# Substitutions in a nanobody against a Chitinophaga response regulator

The target is a response regulator transcription factor from Chitinophaga, possibly a single domain of it.

Target sequence: MKRILVIEDDLLMIHVVELIIQKEGHHADLAYNGKEAAMLLGTYDYDLVIADLKLPFPYLDDLSAQLRNQRARRPMPVILVLPAYFVMDSISSWFGMEAEEIIIRPFSPVELTSKIQALLN

Starting nanobody, numbered sequentially along the chain: QVQLVESGGGSVQAGGSLRLSCAASGYTLSDLSIGWFRQAPGKEREGVAALLPKYGLTYYADSVKGRFTVSLDNAKNTVYLQMNSLKPEDTALYYCAATKRRLIGSLRPEDYDYWGQGTQVTVSA

Folding the sequences together gives this model.
């Protein structure tokens, strides 16, 4: 069993992602915004982060700082979900950070499941 | 092993254009994180552009935004830097660089593992 953080502000999508994770036999913590995500990253260690960034993203600097802090201590892959079109400077706090997978919206449950399986198995 | 070879440098008057090429061998270039860098005499190497071709993500240094653009030719395993409206301040040795890590927007030379030998660009007033 792995511990996964899901960052998603869409109430339906976050629970779809939770169900996918649970069906794979893992635990999901849910963060509806960057402030909640940063707090959870400061409290728990995660085996995977799925970050669905709606841009502009409030608290992105806090989130990126917590991601970098945890990754400095232990491996923690990140799946980064981005819109099809956005201003690159809007994610400048992520510059230089590795993302083990990137998904450009829209995405399917099958695509996400495949990425989770590849990174955790 | 990734190998990178730049070409297309030369001399041009201010306001002119040049297109640099970076040909890769030993790895599919579109699966890499790619950066363009430059170094003027007596200065530190600085980032010009960063790209993740697989995802269509590109980022440019402020000093070149709107004047420089990158493109990829998958069939030739080659990335291009189109440099328009050149200024004397653009005079430098230009490098392409790559890493297998999936990096977002990095203009830091230390983030890149593979480097070309460089191609000289000289812009006269």
């Amino acid at each position: 069993m792995k511990r996964i953080l899901v960052i998603e502000d869409d109430l339906l999508m976050i629970h779809v992602v939770e169900l996918i994770i649970q069906k794979e036999g893992h635990h999901a913590d849910l963060a509806y915004n960057g402030k909640e995500a940063a707090m959870l990253l400061g409290t728990y260690d995660y085996d995977l982060v799925i970050a669905d960034l709606k841009l502009p993203f409030p608290y992105l600097d806090d989130l990126s700082a917590q991601l970098r802090n945890q990754r400095a201590r232990r491996p923690m892959p990140v799946i980064l979900v981005l819109p099809a079109y956005f201003v690159m400077d809007s994610i400048s706090s992520w510059f230089g950070m590795e993302a083990e997978e990137i998904i450009i919206r829209p995405f399917s449950p099958v695509e996400l499941t495949s990425k989770i399986q590849a990174l955790l198995n | 092993q990734v190998q990178l070879v730049e070409s297309g440098g030369g001399s041009v008057q201010a306001g002119g254009s040049l297109r640099l090429s970076c040909a890769a061998s030993g790895y599919t270039l579109s699966d890499l994180s790619i950066g363009w860098f430059r170094q003027a005499p007596g200065k530190e190497r600085e980032g010009v552009a960063a790209l993740l071709p697989k995802y269509g993500l590109t980022y440019y240094a402020d000093s070149v935004k709107g004047r420089f653009t990158v493109s990829l030719d998958n069939a030739k395993n080659t990335v291009y830097l189109q440099m328009n409206s050149l200024k004397p301040e653009d005079t430098a040795l230009y490098y392409c660089a790559a890493t297998k890590r999936r990096l977002i927007g990095s203009l830091r030379p230390e983030d890149y593992d593979y480097w070309g030998q460089g191609t000289q660009v000289t812009v006269s007033a």

All structures and binding effects described here come from computed models of the complex, not from measurements.

## Trial 1

What does L57F+L103I+R108S do to the starting binder, the first reference? Leu57 in CDR2 rests against target Phe86, while in CDR3 Leu103 meets target Glu98 and Arg108 grazes target Gly96.

The modelled interface improves, and the variant becomes the reference. Phe57 reaches target Leu82, Phe86 and Met88, Ile103 contacts Gly96 and Glu98, and Ser108 has no lasting partner. Binder Ile104 also gains target Ile91. Broader hydrophobic contact may explain the gain, but no single substitution can be credited.

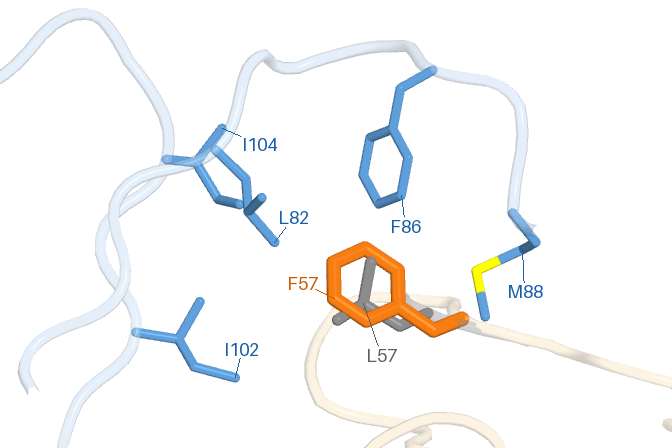
L57F beside target Leu82, Phe86 and Met88, with the old side chain gray, the new one orange and target residues blue. In every panel, a dashed line is a polar contact in that particular model; some don't hold up in repeat predictions, and the text doesn't count them.

## Trial 2

How does F57L+R102S+S106T fare? Binder Phe57 covers target Leu82, Phe86 and Met88, and Ser106 brushes target Gly96. Arg102 in CDR3 hydrogen-bonds to the target backbone at Ala99 and Glu100, forms a salt bridge with Glu101 and leans on Ile102.

Predicted binding is greatly reduced, with no reliable placement of the binder, so the reference stays. Serine is too short to replace arginine's side-chain contacts, which is one plausible cause.

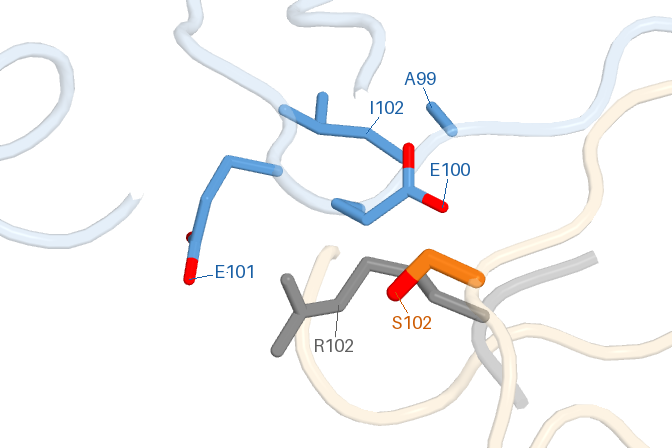
R102S beside target Ala99, Glu100, Glu101 and Ile102.

## Trial 3

What follows from T58A+Y59R in CDR2? Thr58 only skims target Met88, whereas Tyr59 lies against target Met88 and Phe95 and hydrogen-bonds to Asp89.

Predicted binding is improved, and both substitutions carry forward. Ala58 still skims Met88, and Arg59 keeps Met88 and Phe95 without the hydrogen bond. Binder Leu52 gains Met88. Binder Ile104 trades target Phe95 and Ile102 for Trp94 and a backbone hydrogen bond with Met97. Arginine's long stem may preserve packing while its charge suits this acidic surface, though its effect is not isolated.

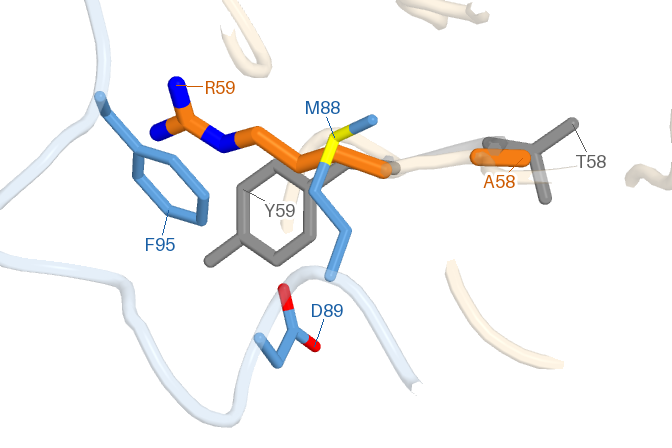
T58A+Y59R beside target Met88, Asp89 and Phe95.

## Trial 4

What is the effect of R59S+R101F? Binder Arg59 sits on target Met88 and Phe95, and Arg101 in CDR3 lies against target Glu98.

The modelled interface deteriorates sharply, leaving no dependable pose, and the reference is kept. Losing two long, positive side chains near an acidic surface probably costs both packing and electrostatic attraction.

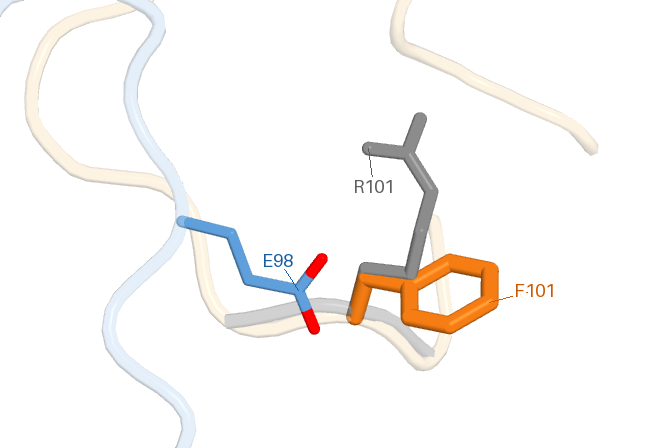
R101F, overlaid on the reference pose, beside target Glu98.

## Trial 5

How does the binder respond to L32Y+I104L? Leu32 in CDR1 has no consistent target contact. Ile104 in CDR3 nestles against target Ile91 and Trp94, and its backbone pairs with those of Gly96 and Met97.

Predicted binding is essentially unchanged, so the reference stays. Tyr32 also lacks a steady partner. Leu104 adds target Met88 but loses the Met97 bond, and Met88 now meets binder Phe57 instead of Leu52. A similarly sized aliphatic side chain seems acceptable at 104.

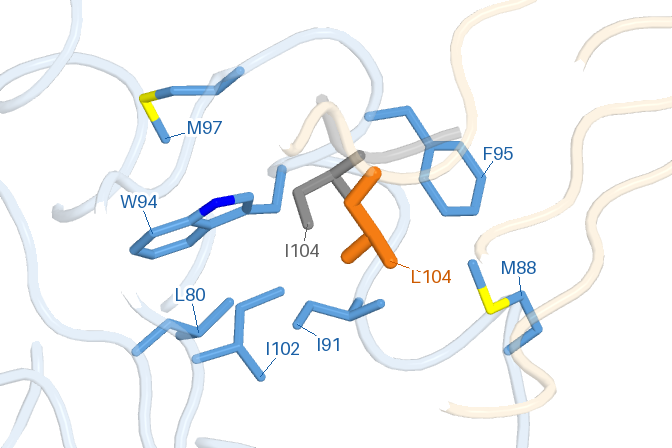
I104L among target Met88, Ile91, Trp94 and Met97.

## Trial 6

What happens with A50V+R101N+I103V? Ala50 in CDR2 lightly touches target Met88, and binder Arg101 and Ile103 both contact target Glu98.

Predicted binding is much reduced and the pose becomes uncertain, so nothing carries forward. Shortening both partners of Glu98 and removing a positive charge may be responsible, although crowding by Val50 is also possible.

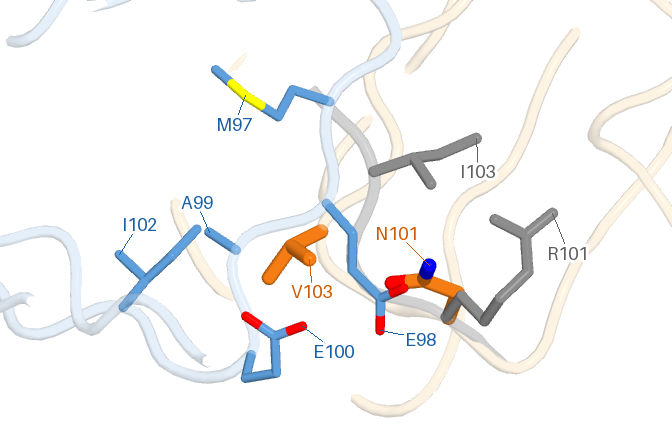
R101N+I103V, overlaid on the reference pose, near target Met97, Glu98 and Ala99.

## Trial 7

What does I104P+S106N do in CDR3? Ile104 contacts target Ile91 and Trp94 and makes backbone hydrogen bonds with Gly96 and Met97. Binder Ser106 just reaches Gly96.

The modelled interface deteriorates severely, with no trustworthy pose, and the reference stands. Proline has no amide hydrogen and restricts the backbone, so it probably disrupts the pairing. Asn106 may contribute too.

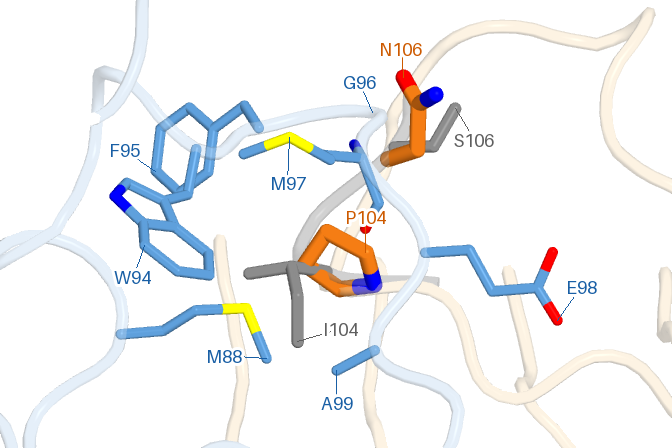
I104P+S106N, overlaid on the reference pose, near target Trp94, Gly96 and Met97.

## Trial 8

How does Y55I+I103N compare with the reference? Tyr55 in CDR2 lies across target Ile102 and Ile104, and binder Ile103 touches target Glu98.

Predicted binding is strongly reduced, and the variant, which cannot be placed reliably, is dropped. Isoleucine may cover the two target side chains less well than a broad ring, though the polar Asn103 could also matter.

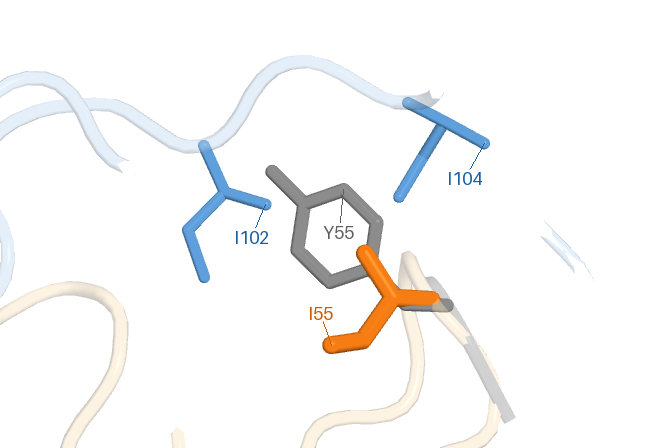
Y55I, overlaid on the reference pose, beside target Ile102 and Ile104.

## Trial 9

What comes of F57L+R102K? Binder Phe57 now contacts target Leu82, Phe86 and Ile104. Binder Arg102 still bonds to the target backbone at Ala99 and Glu100, pairs with Glu101 and rests on Ile102.

The modelled interface improves, giving a new reference. Leu57 covers Leu82, Phe86 and Met88. Lys102 keeps the Ala99 bond and Ile102 contact but loses the Glu100 bond and the salt bridge. Binder Ile104 shifts from target Ile91 and Trp94 to Leu80, and binder Leu52 leaves Met88.

These contacts do not readily explain the gain, but the salt bridge appears dispensable. Because trial 2 also included F57L, its loss more likely came from R102S or S106T.

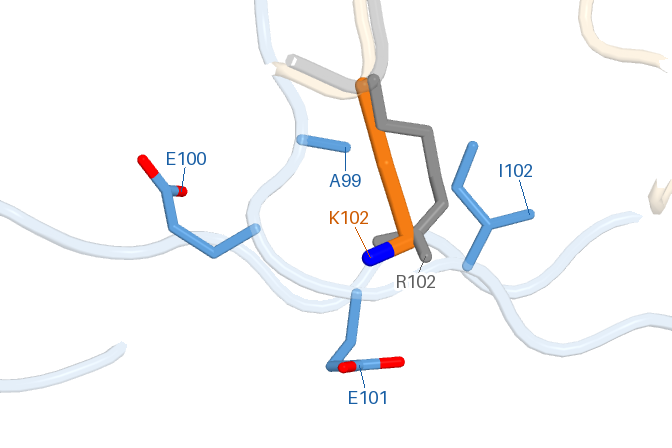
R102K beside target Ala99, Glu100, Glu101 and Ile102.

## Trial 10

What does L57I+K102S+S106N change? Binder Leu57 contacts target Leu82, Phe86 and Met88. In CDR3, Lys102 bonds to target Ala99 and rests on Ile102, while Ser106 grazes target Gly96.

Predicted binding is greatly reduced, and the reference remains. Ile57 exchanges Leu82 for target Ile91, Ser102 keeps only the backbone bond, and Asn106 has no steady contact. Binder Arg59 loses Met88. The lost packing apparently outweighs new contacts made by binder Ile103 and Ile104.

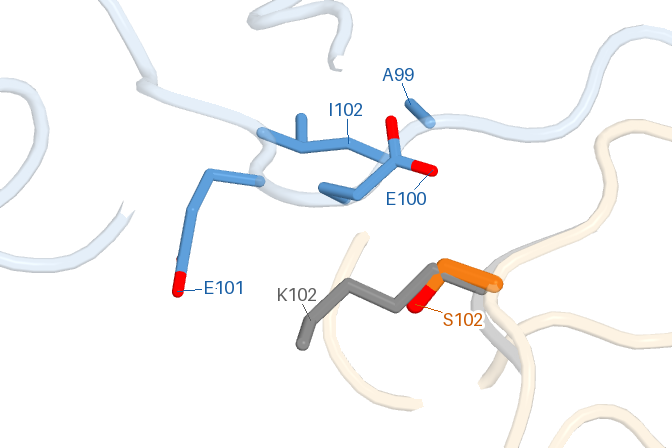
K102S beside target Ala99, Glu101 and Ile102.

## Trial 11

How does L57W+G105S+D111Y fare? Binder Leu57 sits among target Leu82, Phe86 and Met88. In CDR3, Gly105 skims target Met88, Phe95 and Gly96, and Asp111 just reaches Gly96.

The modelled interface deteriorates badly and no clear pose emerges, so the reference is retained. All three residues grow, which suggests crowding, and the loop may also need glycine's flexibility.

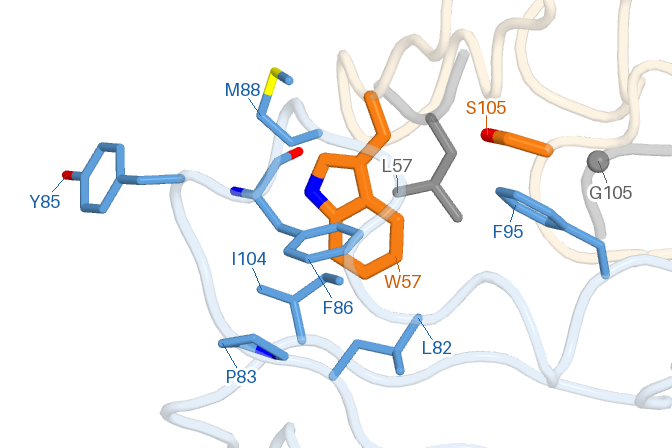
L57W+G105S near target Leu82, Phe86, Met88 and Phe95.

## Trial 12

What results from K102W+S106N? Binder Lys102 pairs with the backbone of target Ala99 and leans on Ile102, while binder Ser106 brushes Gly96.

Predicted binding is sharply reduced, and neither substitution is kept. Trp102 holds the backbone bond but loses Ile102, and Asn106 lacks a stable partner. Binder Arg59 leaves target Met88, although Ile103 gains target Glu98. A slender, positive side chain may fit 102 best, but serine and tryptophan appear there only alongside changes at 106.

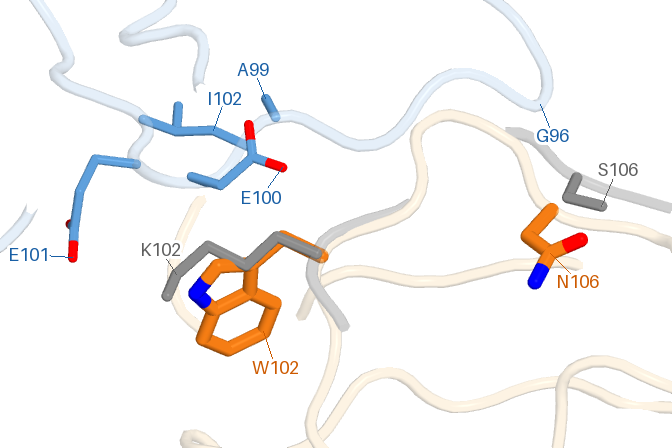
K102W+S106N near target Gly96, Ala99 and Ile102.

## Trial 13

What does L57F+R59E do in CDR2? Leu57 touches target Leu82, Phe86 and Met88, and Arg59 touches target Met88 and Phe95.

The modelled interface deteriorates greatly, so the reference holds. Phe57 trades Leu82 for target Ile91 and Phe95, Glu59 keeps arginine's partners, and binder Ile104 gains target Trp94 and Phe95. Packing alone does not explain the loss. Since earlier references carry Phe57, the likelier cause is a negative charge near target Asp89.

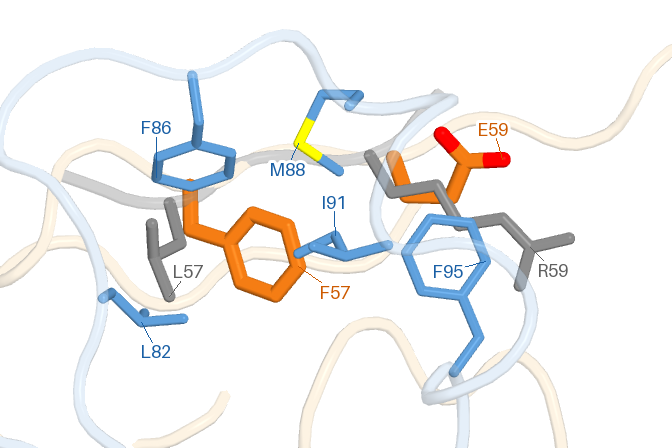
L57F+R59E among target Leu82, Phe86, Met88, Ile91 and Phe95.

## Trial 14

What is the effect of Y55N+R59L? Binder Tyr55 covers target Ile102 and Ile104, and binder Arg59 spans target Met88 and Phe95.

Predicted binding is heavily reduced, leaving the reference in place. Asn55 only grazes target Pro83, Ala84, Phe86 and Ile104, while Leu59 retains just Phe95. CDR3 gains contacts with target Trp94, Glu98 and Glu101, but these seem unable to replace the lost CDR2 packing.

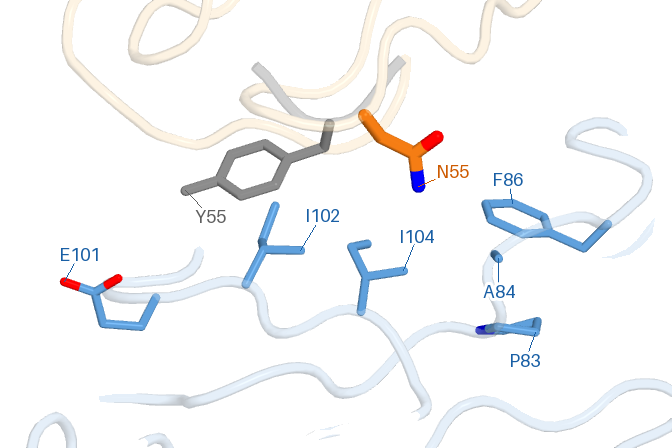
Y55N near target Pro83, Ala84, Phe86, Ile102 and Ile104.

## Trial 15

What happens with L52F+Y55A in CDR2? Leu52 scarcely reaches target Ile102, while Tyr55 lies on target Ile102 and Ile104.

The modelled interface deteriorates steeply, and the reference stays. Phe52 takes up target Ile102, and Ala55 keeps only target Ile104. Binder Lys102 and Ile103 gain target Glu101 and Glu98, respectively. A ring at 52 apparently cannot stand in for the one at 55.

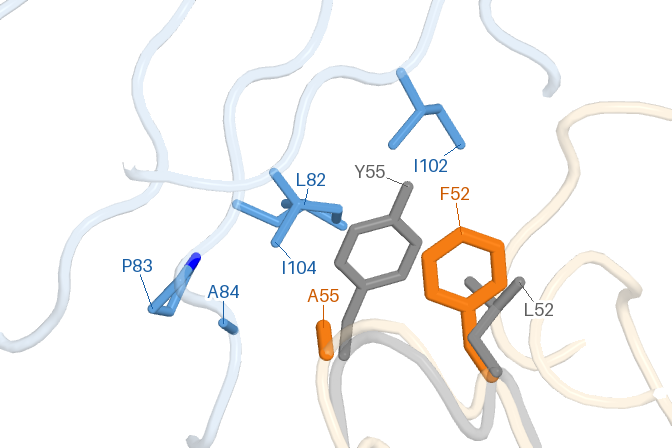
L52F+Y55A near target Ile102 and Ile104, with the reference binder overlaid on the variant's pose.

## What this target wants from a binder

The best design comes from trial 9 and carries T58A+Y59R+R102K+L103I+R108S. Its predicted binding is greatly improved over the start, and its interface is modelled with confidence.

Final sequence: QVQLVESGGGSVQAGGSLRLSCAASGYTLSDLSIGWFRQAPGKEREGVAALLPKYGLARYADSVKGRFTVSLDNAKNTVYLQMNSLKPEDTALYYCAATKRKIIGSLSPEDYDYWGQGTQVTVSA

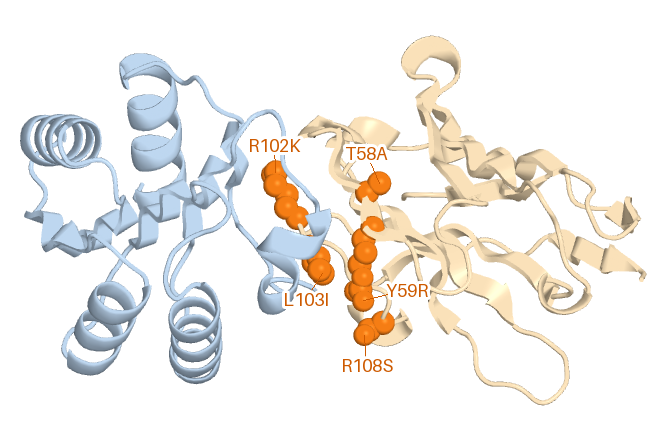
The final complex, with the target pale blue, the binder pale orange and side chains that differ from the start as orange spheres.

In CDR2, the predictions favor an aromatic ring at 55 over target Ile102 and Ile104, and leucine or phenylalanine at 57 against target Leu82 and Phe86. They favor arginine at 59 across target Met88 and Phe95. Framework Lys65, never varied, forms a salt bridge with target Asp89.

In CDR3, they favor long, positive side chains at 101 and 102, against target Glu98 and Ile102, and aliphatic ones at 103 and 104, near target Gly96 and Leu80. Backbone hydrogen bonds join binder 102 to target Ala99, and binder 104 to target Gly96 and Met97.

The predictions argue against losing the ring at 55, placing an acid at 59, removing the charge at 101 or 102, or putting proline at 104. Variants with tryptophan at 57 or a replacement for Gly105 or Ser106 also fare poorly. Every trial combines substitutions, so each of these preferences remains an inference.